The target, deazaflavin-dependent nitroreductase from Mycobacterium tuberculosis: MPKSPPRFLNSPLSDFFIKWMSRINTWMYRRNDGEGLGGTFQKIPVALLTTTGRKTGQPRVNPLYFLRDGGRVIVAASKGGAEKNPMWYLNLKANPKVQVQIKKEVLDLTARDATDEERAEYWPQLVTMYPSYQDYQSWTDRTIPIVVCEP

The starting design, a 90-residue minibinder: EADPVSKEDLLEFLKGFKADAPAAAAKASPEDVVVLEEFLEEFESKVKNGEIKDERDLMEFVQELAKRLMRVLNGGKVYPFPIEDYNDDD

Predicted structure:
Amino acid sequence: MPKSPPRFLNSPLSDFFIKWMSRINTWMYRRNDGEGLGGTFQKIPVALLTTTGRKTGQPRVNPLYFLRDGGRVIVAASKGGAEKNPMWYLNLKANPKVQVQIKKEVLDLTARDATDEERAEYWPQLVTMYPSYQDYQSWTDRTIPIVVCEP
Amino acid sequence: EADPVSKEDLLEFLKGFKADAPAAAAKASPEDVVVLEEFLEEFESKVKNGEIKDERDLMEFVQELAKRLMRVLNGGKVYPFPIEDYNDDD
């Protein structure tokens, strides 16, 4: 039986706090290329994804959990199981040129949605890394996009 | 040992929080606005009293706030807080 979604996921207060927790984590990350406390969130390593704002053209930076697969970096547009996709996903759909920073490594990549075959491969790995992704998917009717960032 | 954070950096975060808060409050219930206001008062107090000295202190404060918010909004249940930045629609 699917769980009822937490009320806060679609609350304007959760958006406010998610924004500022992410900004603080990004700020911590950038002080030392992720070698300090900013390099993780809830003890899981994060990468910094930079997308281009679809209206302003400004760079927008988000800390995300990630998988590496050769030269690829794989992320999920989960937004904690909220009903709408995160803004960074909308940005990369409009302009797929992205930058991914993992520690000192800075990668210029092209983002796209995973295929069905790639989703079958990557989703179990994402859930192994962060089991709450299963809860998030259960809370929404949207299929949480998996994004493949590749050279 | 966690890297120190300056009072100046903390005040800049507080300024940003205060600048964003009215938009969040306008969309939130009166009960939820109380939570937001208590957060801002507590953050300002901790900054002024020197209670946040390093990255660990800051991260612990933000995470405790997230737990408090979840308890209020979810009837006492706490879930792992997602990490995804919401940029303005641009």
């Amino acid at each position: 039986m699917p769980k009822s979604p937490p009320r806060f996921l679609n609350s304007p207060l959760s958006d406010f706090f998610i924004k500022w927790m992410s900004r603080i984590n990004t700020w911590m990350y950038r002080r030392n290329d992720g070698e300090g406390l900013g390099g993780t969130f809830q003890k899981i390593p994060v990468a910094l994804l930079t997308t281009t704002g679809r209206k302003t053209g400004q760079p927008r930076v988000n800390p995300l959990y990630f998988l590496r697969d050769g030269g690829r970096v794989i992320v999920a547009a989960s937004k904690g199981g909220a009903e709408k996709n995160p803004m960074w996903y909308l940005n990369l759909k409009a302009n797929p040129k992205v930058q991914v920073q993992i520690k000192k490594e800075v990668l210029d990549l092209t983002a796209r949605d995973a295929t069905d075959e790639e989703r079958a491969e990557y989703w179990p790995q994402l859930v192994t890394m962060y089991p709450s992704y299963q809860d998030y998917q259960s809370w929404t009717d949207r299929t949480i996009p998996i994004v493949v960032c590749e050279p | 040992e966690a890297d120190p954070v300056s009072k100046e950096d903390l005040l800049e975060f507080l300024k940003g929080f205060k600048a964003d808060a009215p938009a969040a409050a306008a969309k939130a219930s009166p009960e939820d606005v109380v939570v937001l206001e208590e957060f801002l008062e507590e953050f300002e107090s901790k900054v002024k009293n020197g209670e946040i000295k390093d990255e660990r202190d800051l991260m612990e404060f933000v995470q405790e706030l997230a737990k408090r918010l979840m308890r209020v909004l979810n009837g006492g249940k706490v879930y792992p807080f997602p990490i995804e930045d919401y940029n303005d629609d641009d």

The site had two parts. The binder's three helices lay against a helical stretch of the target rich in hydrophobic residues (L13, F16, F17, W20, M21, I24, W27, M28), with the target's R7, K19 and R31 adding positive charge. The binder's C-terminal tail reached into a more mixed region around target P63, Y65, K79 and Y136.

All structures here were computed, and every verdict on binding came from prediction, with nothing measured. Each design was made from the best one so far, called the parent, and compared with it. Edited positions always belong to the binder.

## Design 1: D20E, A21S, I83D

In helix 1, D20 formed a salt bridge with target K19 and a hydrogen bond to target W20, while A21 grazed target F16. In the tail, I83 rested against target N25, F41, P63 and Y65.

Predicted binding stayed about level, and the start remained the parent. E20 kept the old interactions and added a bridge to target R23. D83 traded hydrophobic packing for hydrogen bonds with target P63, S78 and W88, perhaps an even exchange.

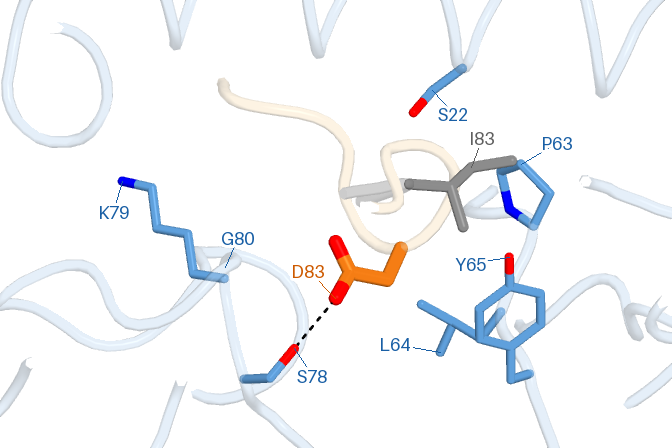
I83D, with the old side chain in gray, the new one in orange, and target residues including P63, L64 and S78 in blue. Only one of the repeated predictions is pictured each time, with dashes for its possible hydrogen bonds; the text goes by what most predictions agree on, which may be fewer bonds.

## Design 2: D3K, E55D, E84F

D3 hydrogen-bonded to target N32, and E55, in helix 3, touched target M28 and paired with target R31. The tail's E84 made hydrogen bonds to target S22, S78 and K79.

The edits were predicted to leave binding much as it was. The shorter D55 still reached target R31, so either acid seemed able to serve. K3 brought a like charge near that arginine, while F84 found hydrophobic company in target F41, V46 and Y65.

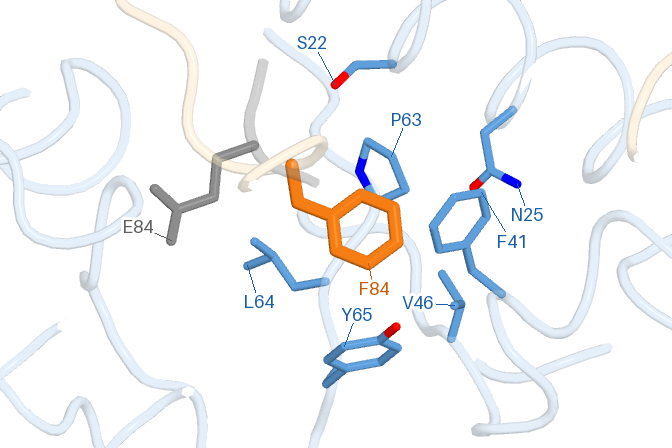
E84F among target F41, V46, P63, L64 and Y65.

## Design 3: D20Q, A24F

Both positions lay against target F16 from helix 1, with D20 also bonding to target K19 and W20.

This pair was predicted to weaken binding greatly. The binder shifted, both new side chains settled on target L13, and the N-terminal hydrogen bonds to target R31 and N32 disappeared. Losing the charge, forcing a ring into an alanine's space, or both could have displaced the helix.

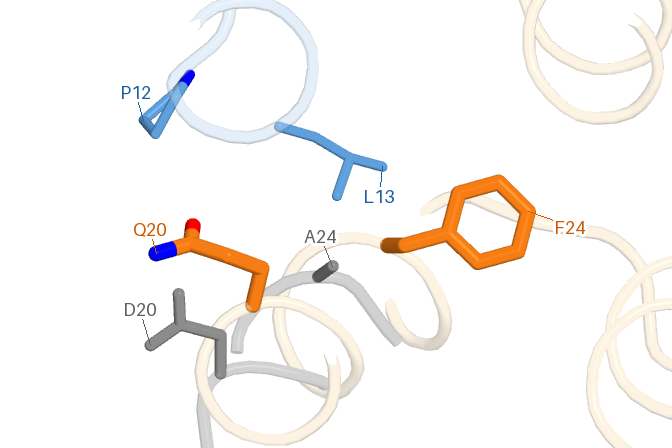
D20Q and A24F near target P12 and L13, with the old binder laid onto the new pose.

## Design 4: V62W, N74Q

V62, in helix 3, touched target M21. Just past that helix, N74 hydrogen-bonded to the backbone of target R7 and F8.

No real change in binding was predicted. W62 met target F17, W20 and I24 instead, and Q74 kept the bond to target R7 alone. Small gains and losses may have cancelled.

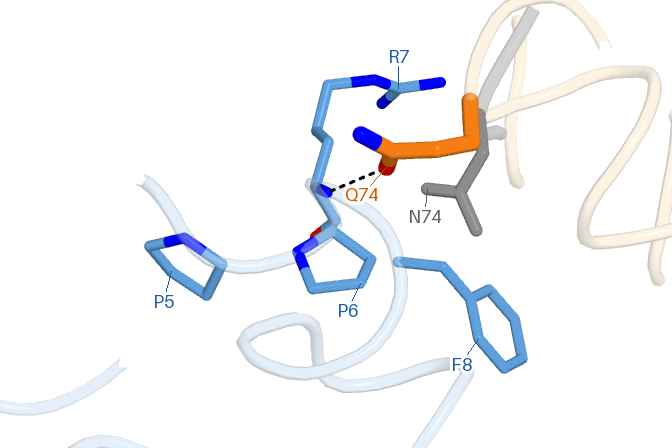
N74Q beside target P5, P6, R7 and F8.

## Design 5: D3L, D32E, D85M

These aspartates all made polar contacts: D3 with target N32, D32 in helix 2 with target R7, and D85, through its backbone, with target S22 and N62.

Replacing them was predicted to strengthen binding, and this design became the parent. L3 lay against target R31 and N32, E32 hydrogen-bonded to target S11, and M85 nestled among target L9, I18, K79 and G80. Burying a flexible hydrophobic side chain in place of an acid plausibly helped, though no edit was tested alone.

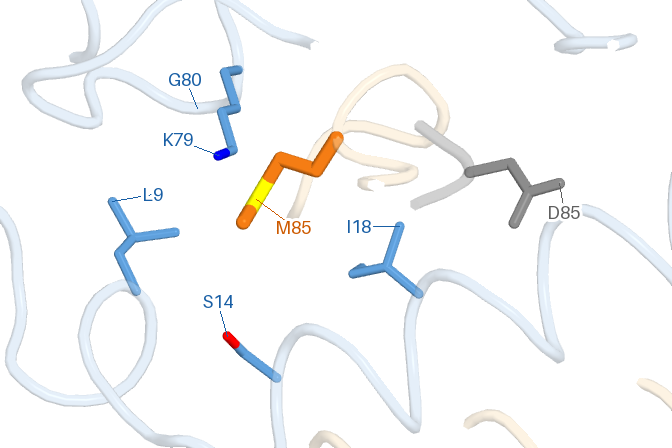
D85M near target L9, I18, K79 and G80, with the old binder laid onto the new pose.

## Design 6: K27L, E55I, I83M

In the new parent, K27 touched target P12, E55 bridged to target R31, and I83 contacted target F41 and P63.

Predicted binding weakened sharply. L27 and M83 kept their predecessors' partners, and I55 still touched target M28. But isoleucine cannot pair with an arginine, which made the lost salt bridge the likeliest cause.

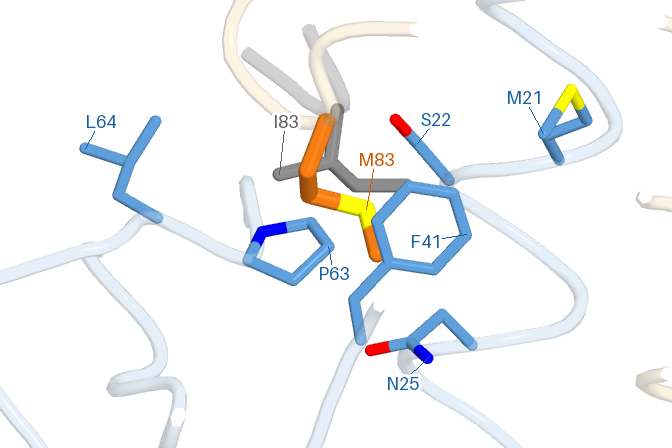
I83M with target N25, F41 and P63.

## Design 7: P4Y, F13I, D90E

P4 bonded to target R31 through its backbone, and F13, in helix 1, spanned target W20, I24 and W27. The terminal D90 gripped the target's R54 to T56 loop and paired with target R60.

The prediction was essentially a tie. Y4 preserved the backbone bond, and the smaller I13 reached only target I24. E90 formed salt bridges with target R54 and K55, possibly offsetting the lost packing.

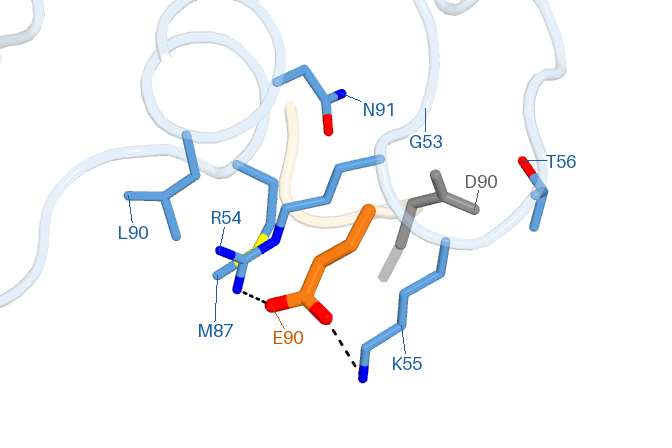
D90E beside target R54, K55, T56 and M87.

## Design 8: V62L, P82S

V62 sat against target M21 and I24, and the tail's P82 against target G80 and Y136.

Modelled binding hardly moved. L62 had the same partners as valine, while S82 hydrogen-bonded to target Y130 and Y136. Tyrosines offer both a ring and a hydroxyl, which may explain why a small polar residue was tolerated.

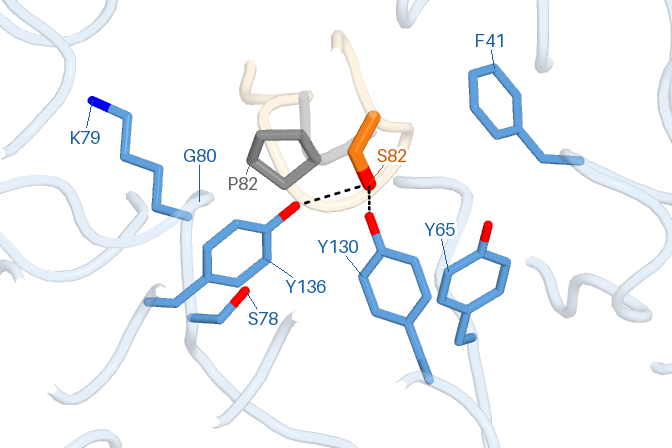
P82S near target G80, Y130 and Y136.

## Design 9: E55F, N74L, P82I

E55 held the bridge to target R31, N74 bonded to the backbone of target R7 and F8, and P82 touched target G80 and Y136.

Together the edits were predicted to weaken binding severely. F55 spread across target I24, M28 and L37, and I82 reached target Y65, Y130 and Y133. Yet the glutamate's salt bridge and the asparagine's hydrogen bonds were gone, and extra packing apparently could not replace them.

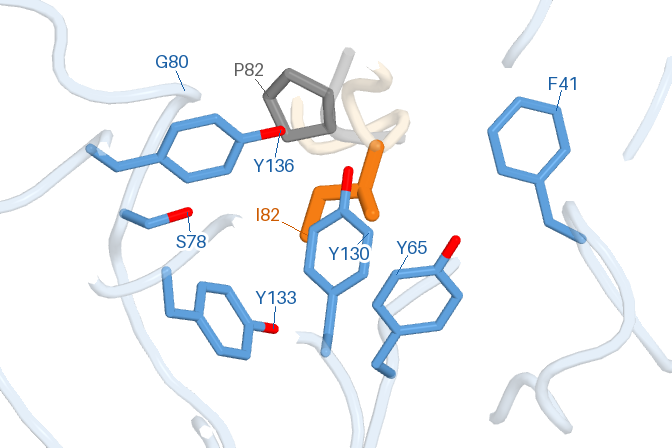
P82I among target Y65, Y130, Y133 and Y136.

## Design 10: A28V, M85V

A28, in the loop after helix 1, touched target L13. M85 lay among target L9, I18, K79 and G80.

Binding was predicted to weaken. V28 added target P12, but V85 left methionine's site for target S22, N62 and P63. A short, branched side chain may have lacked the necessary reach.

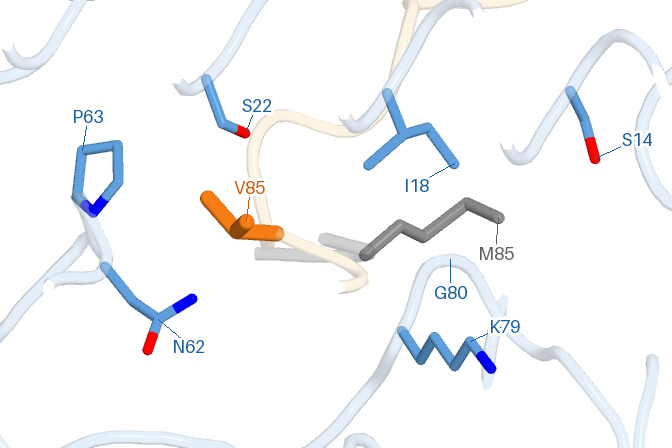
M85V with target I18, S22, N62, P63 and K79.

## Design 11: E84F, Y86F

In the tail, E84 touched target L64 and hydrogen-bonded to target S78. Y86 lay along target I18, K19 and S22 and bonded to target R23.

Predicted binding was comparable to the parent's. F84 turned to target M21, N25, F41 and P63, and F86 to target I18, K79, G80 and P86. The tail seemed able to rearrange and trade hydrogen bonds for packing.

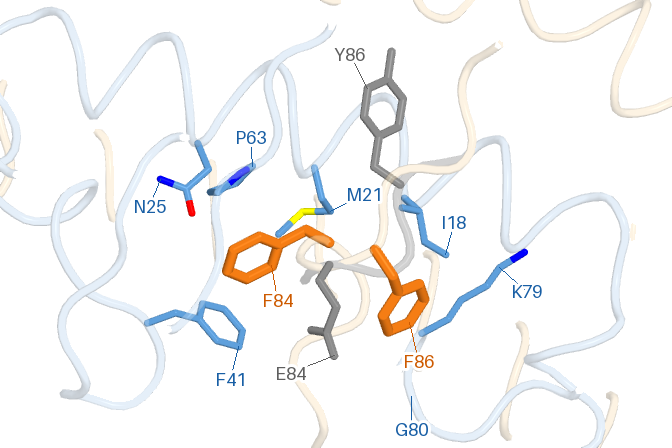
E84F and Y86F near target I18, M21, F41 and K79, with the old binder laid onto the new pose.

## Design 12: L73E, P80I

L73, at the end of helix 3, leaned on target R7 and bonded to it through the backbone. P80 only skimmed target Q42, Y130, S132 and Y136.

These edits probably weakened predicted binding. E73 gained a salt bridge to target R7, and I80 made little contact. Binder N74 lost its bond to that arginine's backbone, but the contacts gave no clear explanation.

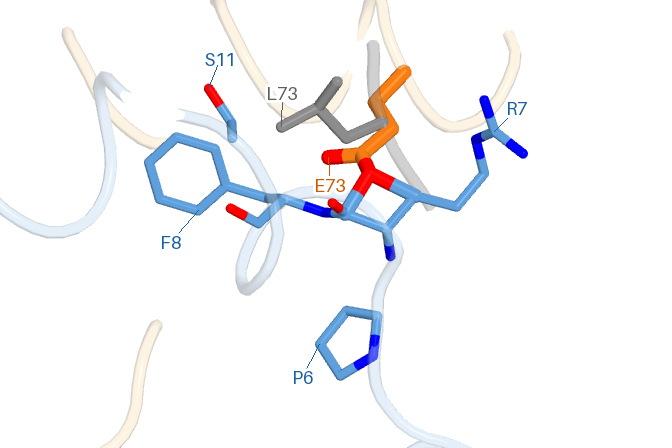
L73E beside target P6, R7, F8 and S11.

## Design 13: L65G, A66M

These neighbors in helix 3 both touched target F17, and L65 also reached target F16.

The pair was predicted to strengthen binding and was carried forward in a new parent. G65 made almost no contact, but M66 extended across target F8, S14, F17, I18 and M21, while binder F39 and L69 closed onto target F17. Methionine probably filled hydrophobic space that alanine had left open. Whether glycine made room or was merely tolerated remained unclear.

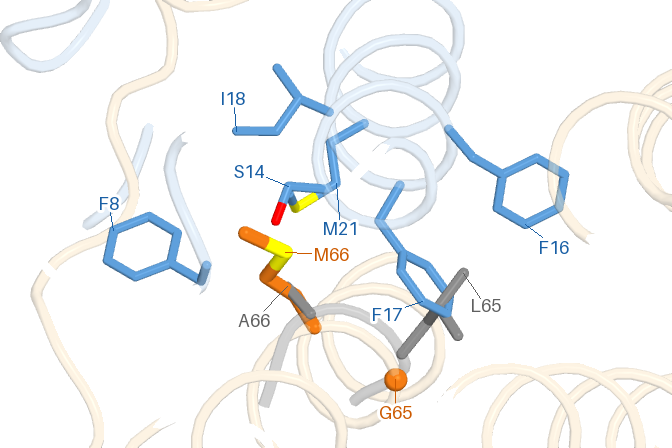
A66M and L65G facing target F8, F16, F17, I18 and M21.

## Design 14: V62L, M70Q

On the same helix, V62 contacted target M21 and M70 contacted target F8.

The computed result was about even. L62 added target I24, and Q70 still lay against target F8, suggesting that neither position was very selective.

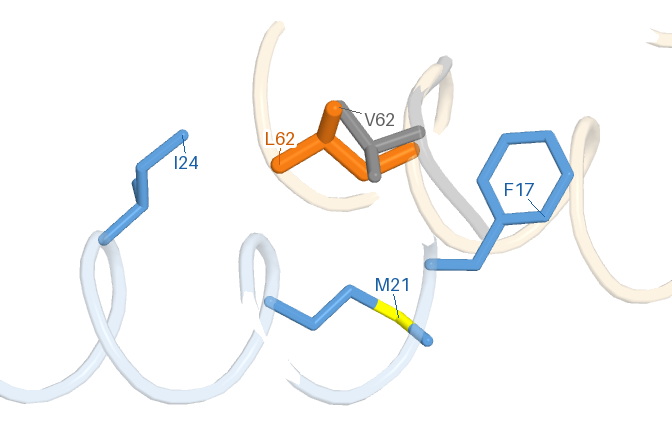
V62L with target F17, M21 and I24.

## Design 15: Y86M, D90F

Y86 rested on target K19 and S22, and D90 hydrogen-bonded to the backbone of target R54 and K55.

Binding was predicted to hold steady. M86 lay along target D15, I18 and K19, while F90 touched target R54, K55 and M87 and made backbone hydrogen bonds. The last residue apparently did not need an acidic side chain.

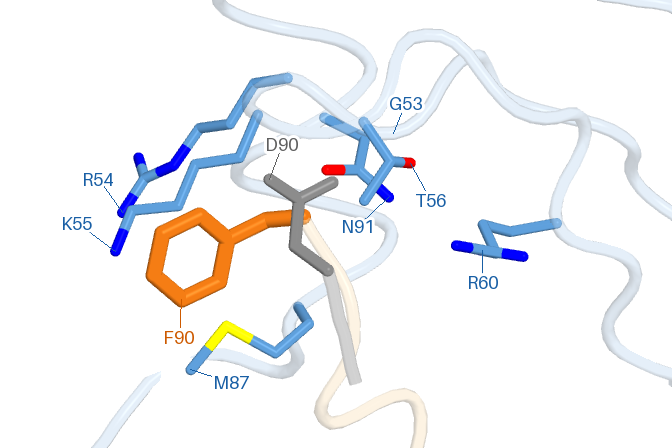
D90F near target R54, K55, T56 and M87.

## Design 16: A28F, Y86T

A28 now only brushed target P12 and L13, and Y86 sat against target K19 and S22.

Neither a clear gain nor a clear loss was predicted. F28 made fuller contact with target P12 and L13, and T86 hydrogen-bonded to target N62. Both loop positions seemed to accept very different sizes.

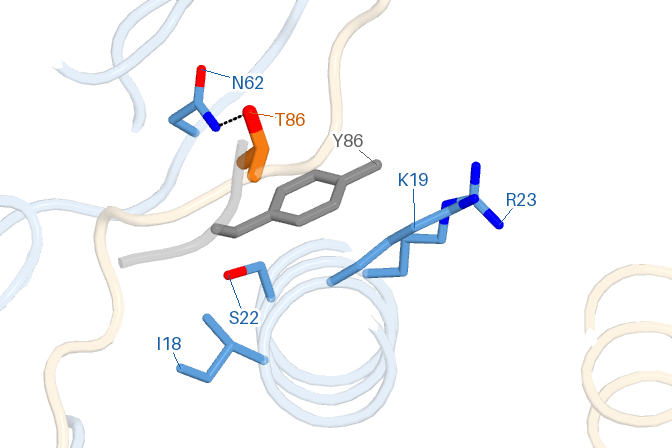
Y86T with target K19, S22 and N62.

## Design 17: L73W, M85F

L73 touched target R7 and F8, with a backbone hydrogen bond to the arginine. M85 contacted target I18 and K79.

The aromatic replacements were predicted to weaken binding. W73 lost both the hydrogen bond and target F8, whereas F85 stayed in methionine's site and added target L9 and G80. That hinted at tryptophan as the cause, although a rigid ring at 85 might also have fitted poorly.

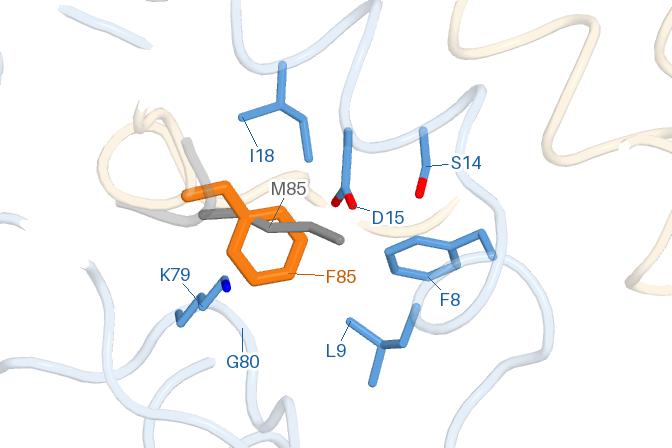
M85F among target L9, I18, K79 and G80.

## Design 18: E1Q, A24I

E1 hovered at the edge of target E35, G36 and L37, and A24 touched target F16.

Predicted binding strengthened slightly, enough to make this the parent. Q1 formed a backbone-to-backbone hydrogen bond with target L37, and binder I24 covered target P12, L13 and F16. Isoleucine may have filled this patch without the disruption that accompanied phenylalanine in design 3, though both came with another edit.

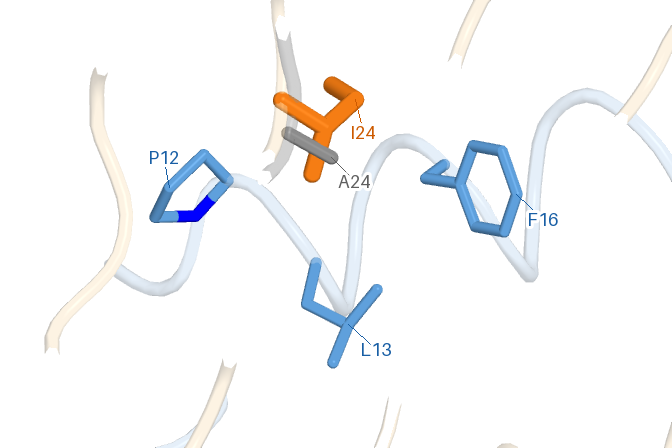
A24I beside target P12, L13 and F16.

## Design 19: E55V, Y86Q

E55 still touched target M28 and paired with target R31, while Y86 lay along target I18, K19 and S22.

The design was predicted to weaken binding by a wide margin. V55 contacted target W27, M28 and L37, and Q86 hydrogen-bonded to target D15. The salt bridge vanished, as did binder P4's bond to the same arginine. Since position 86 had tolerated other residues, the missing acid was the stronger suspect.

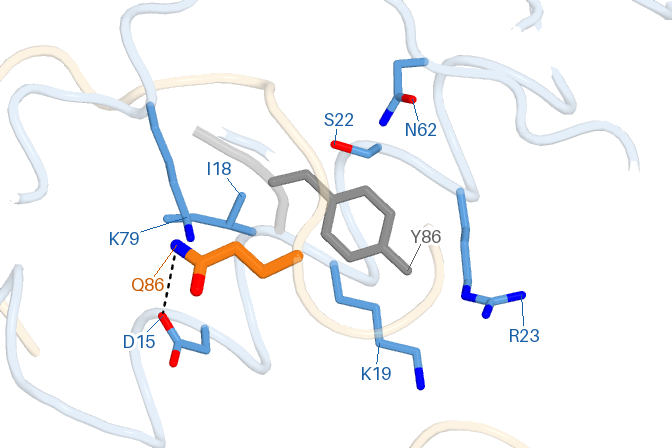
Y86Q near target D15, I18, K19 and K79.

## What the predictions favored

Design 18 was the best overall, with predicted binding far stronger than the start's. It carried E1Q, D3L, A24I, D32E, L65G, A66M and D85M.

Its sequence: QALPVSKEDLLEFLKGFKADAPAIAAKASPEEVVVLEEFLEEFESKVKNGEIKDERDLMEFVQEGMKRLMRVLNGGKVYPFPIEMYNDDD

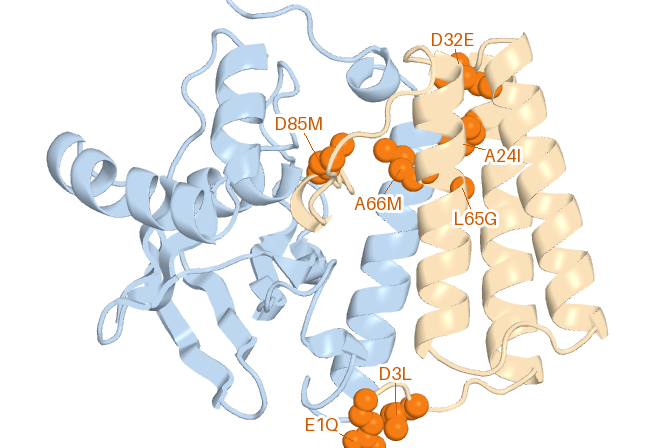
The final complex, with the target in pale blue, the binder in pale orange, and side chains that differ from the start as orange spheres.

The predictions favored broad hydrophobic cover of the target's helical stretch, supplied by binder F13, F17, L36, F39, M59 and L69, with F81 and I83 in the tail. Improvements came with long, flexible methionines at binder positions 66 and 85, both reaching target I18, and more modestly with isoleucine at 24. Each arrived alongside other edits, so its individual share was uncertain.

Around that core, the predictions favored keeping polar anchors. The clearest was an acid at binder position 55, facing target R31: aspartate was tolerated, but every design with a hydrophobic residue there fared far worse. An acid at 20 for target K19 and an amide at 74 for the target's backbone also looked worth keeping, on thinner evidence, as did leucine at 73.

Binder positions 62, 84, 86 and 90 accepted varied side chains without a clear gain. The choices to avoid, by these predictions, were trading a polar anchor for more hydrophobic contact and, more tentatively, placing a bulky ring at 24 or 73, or valine or phenylalanine at 85.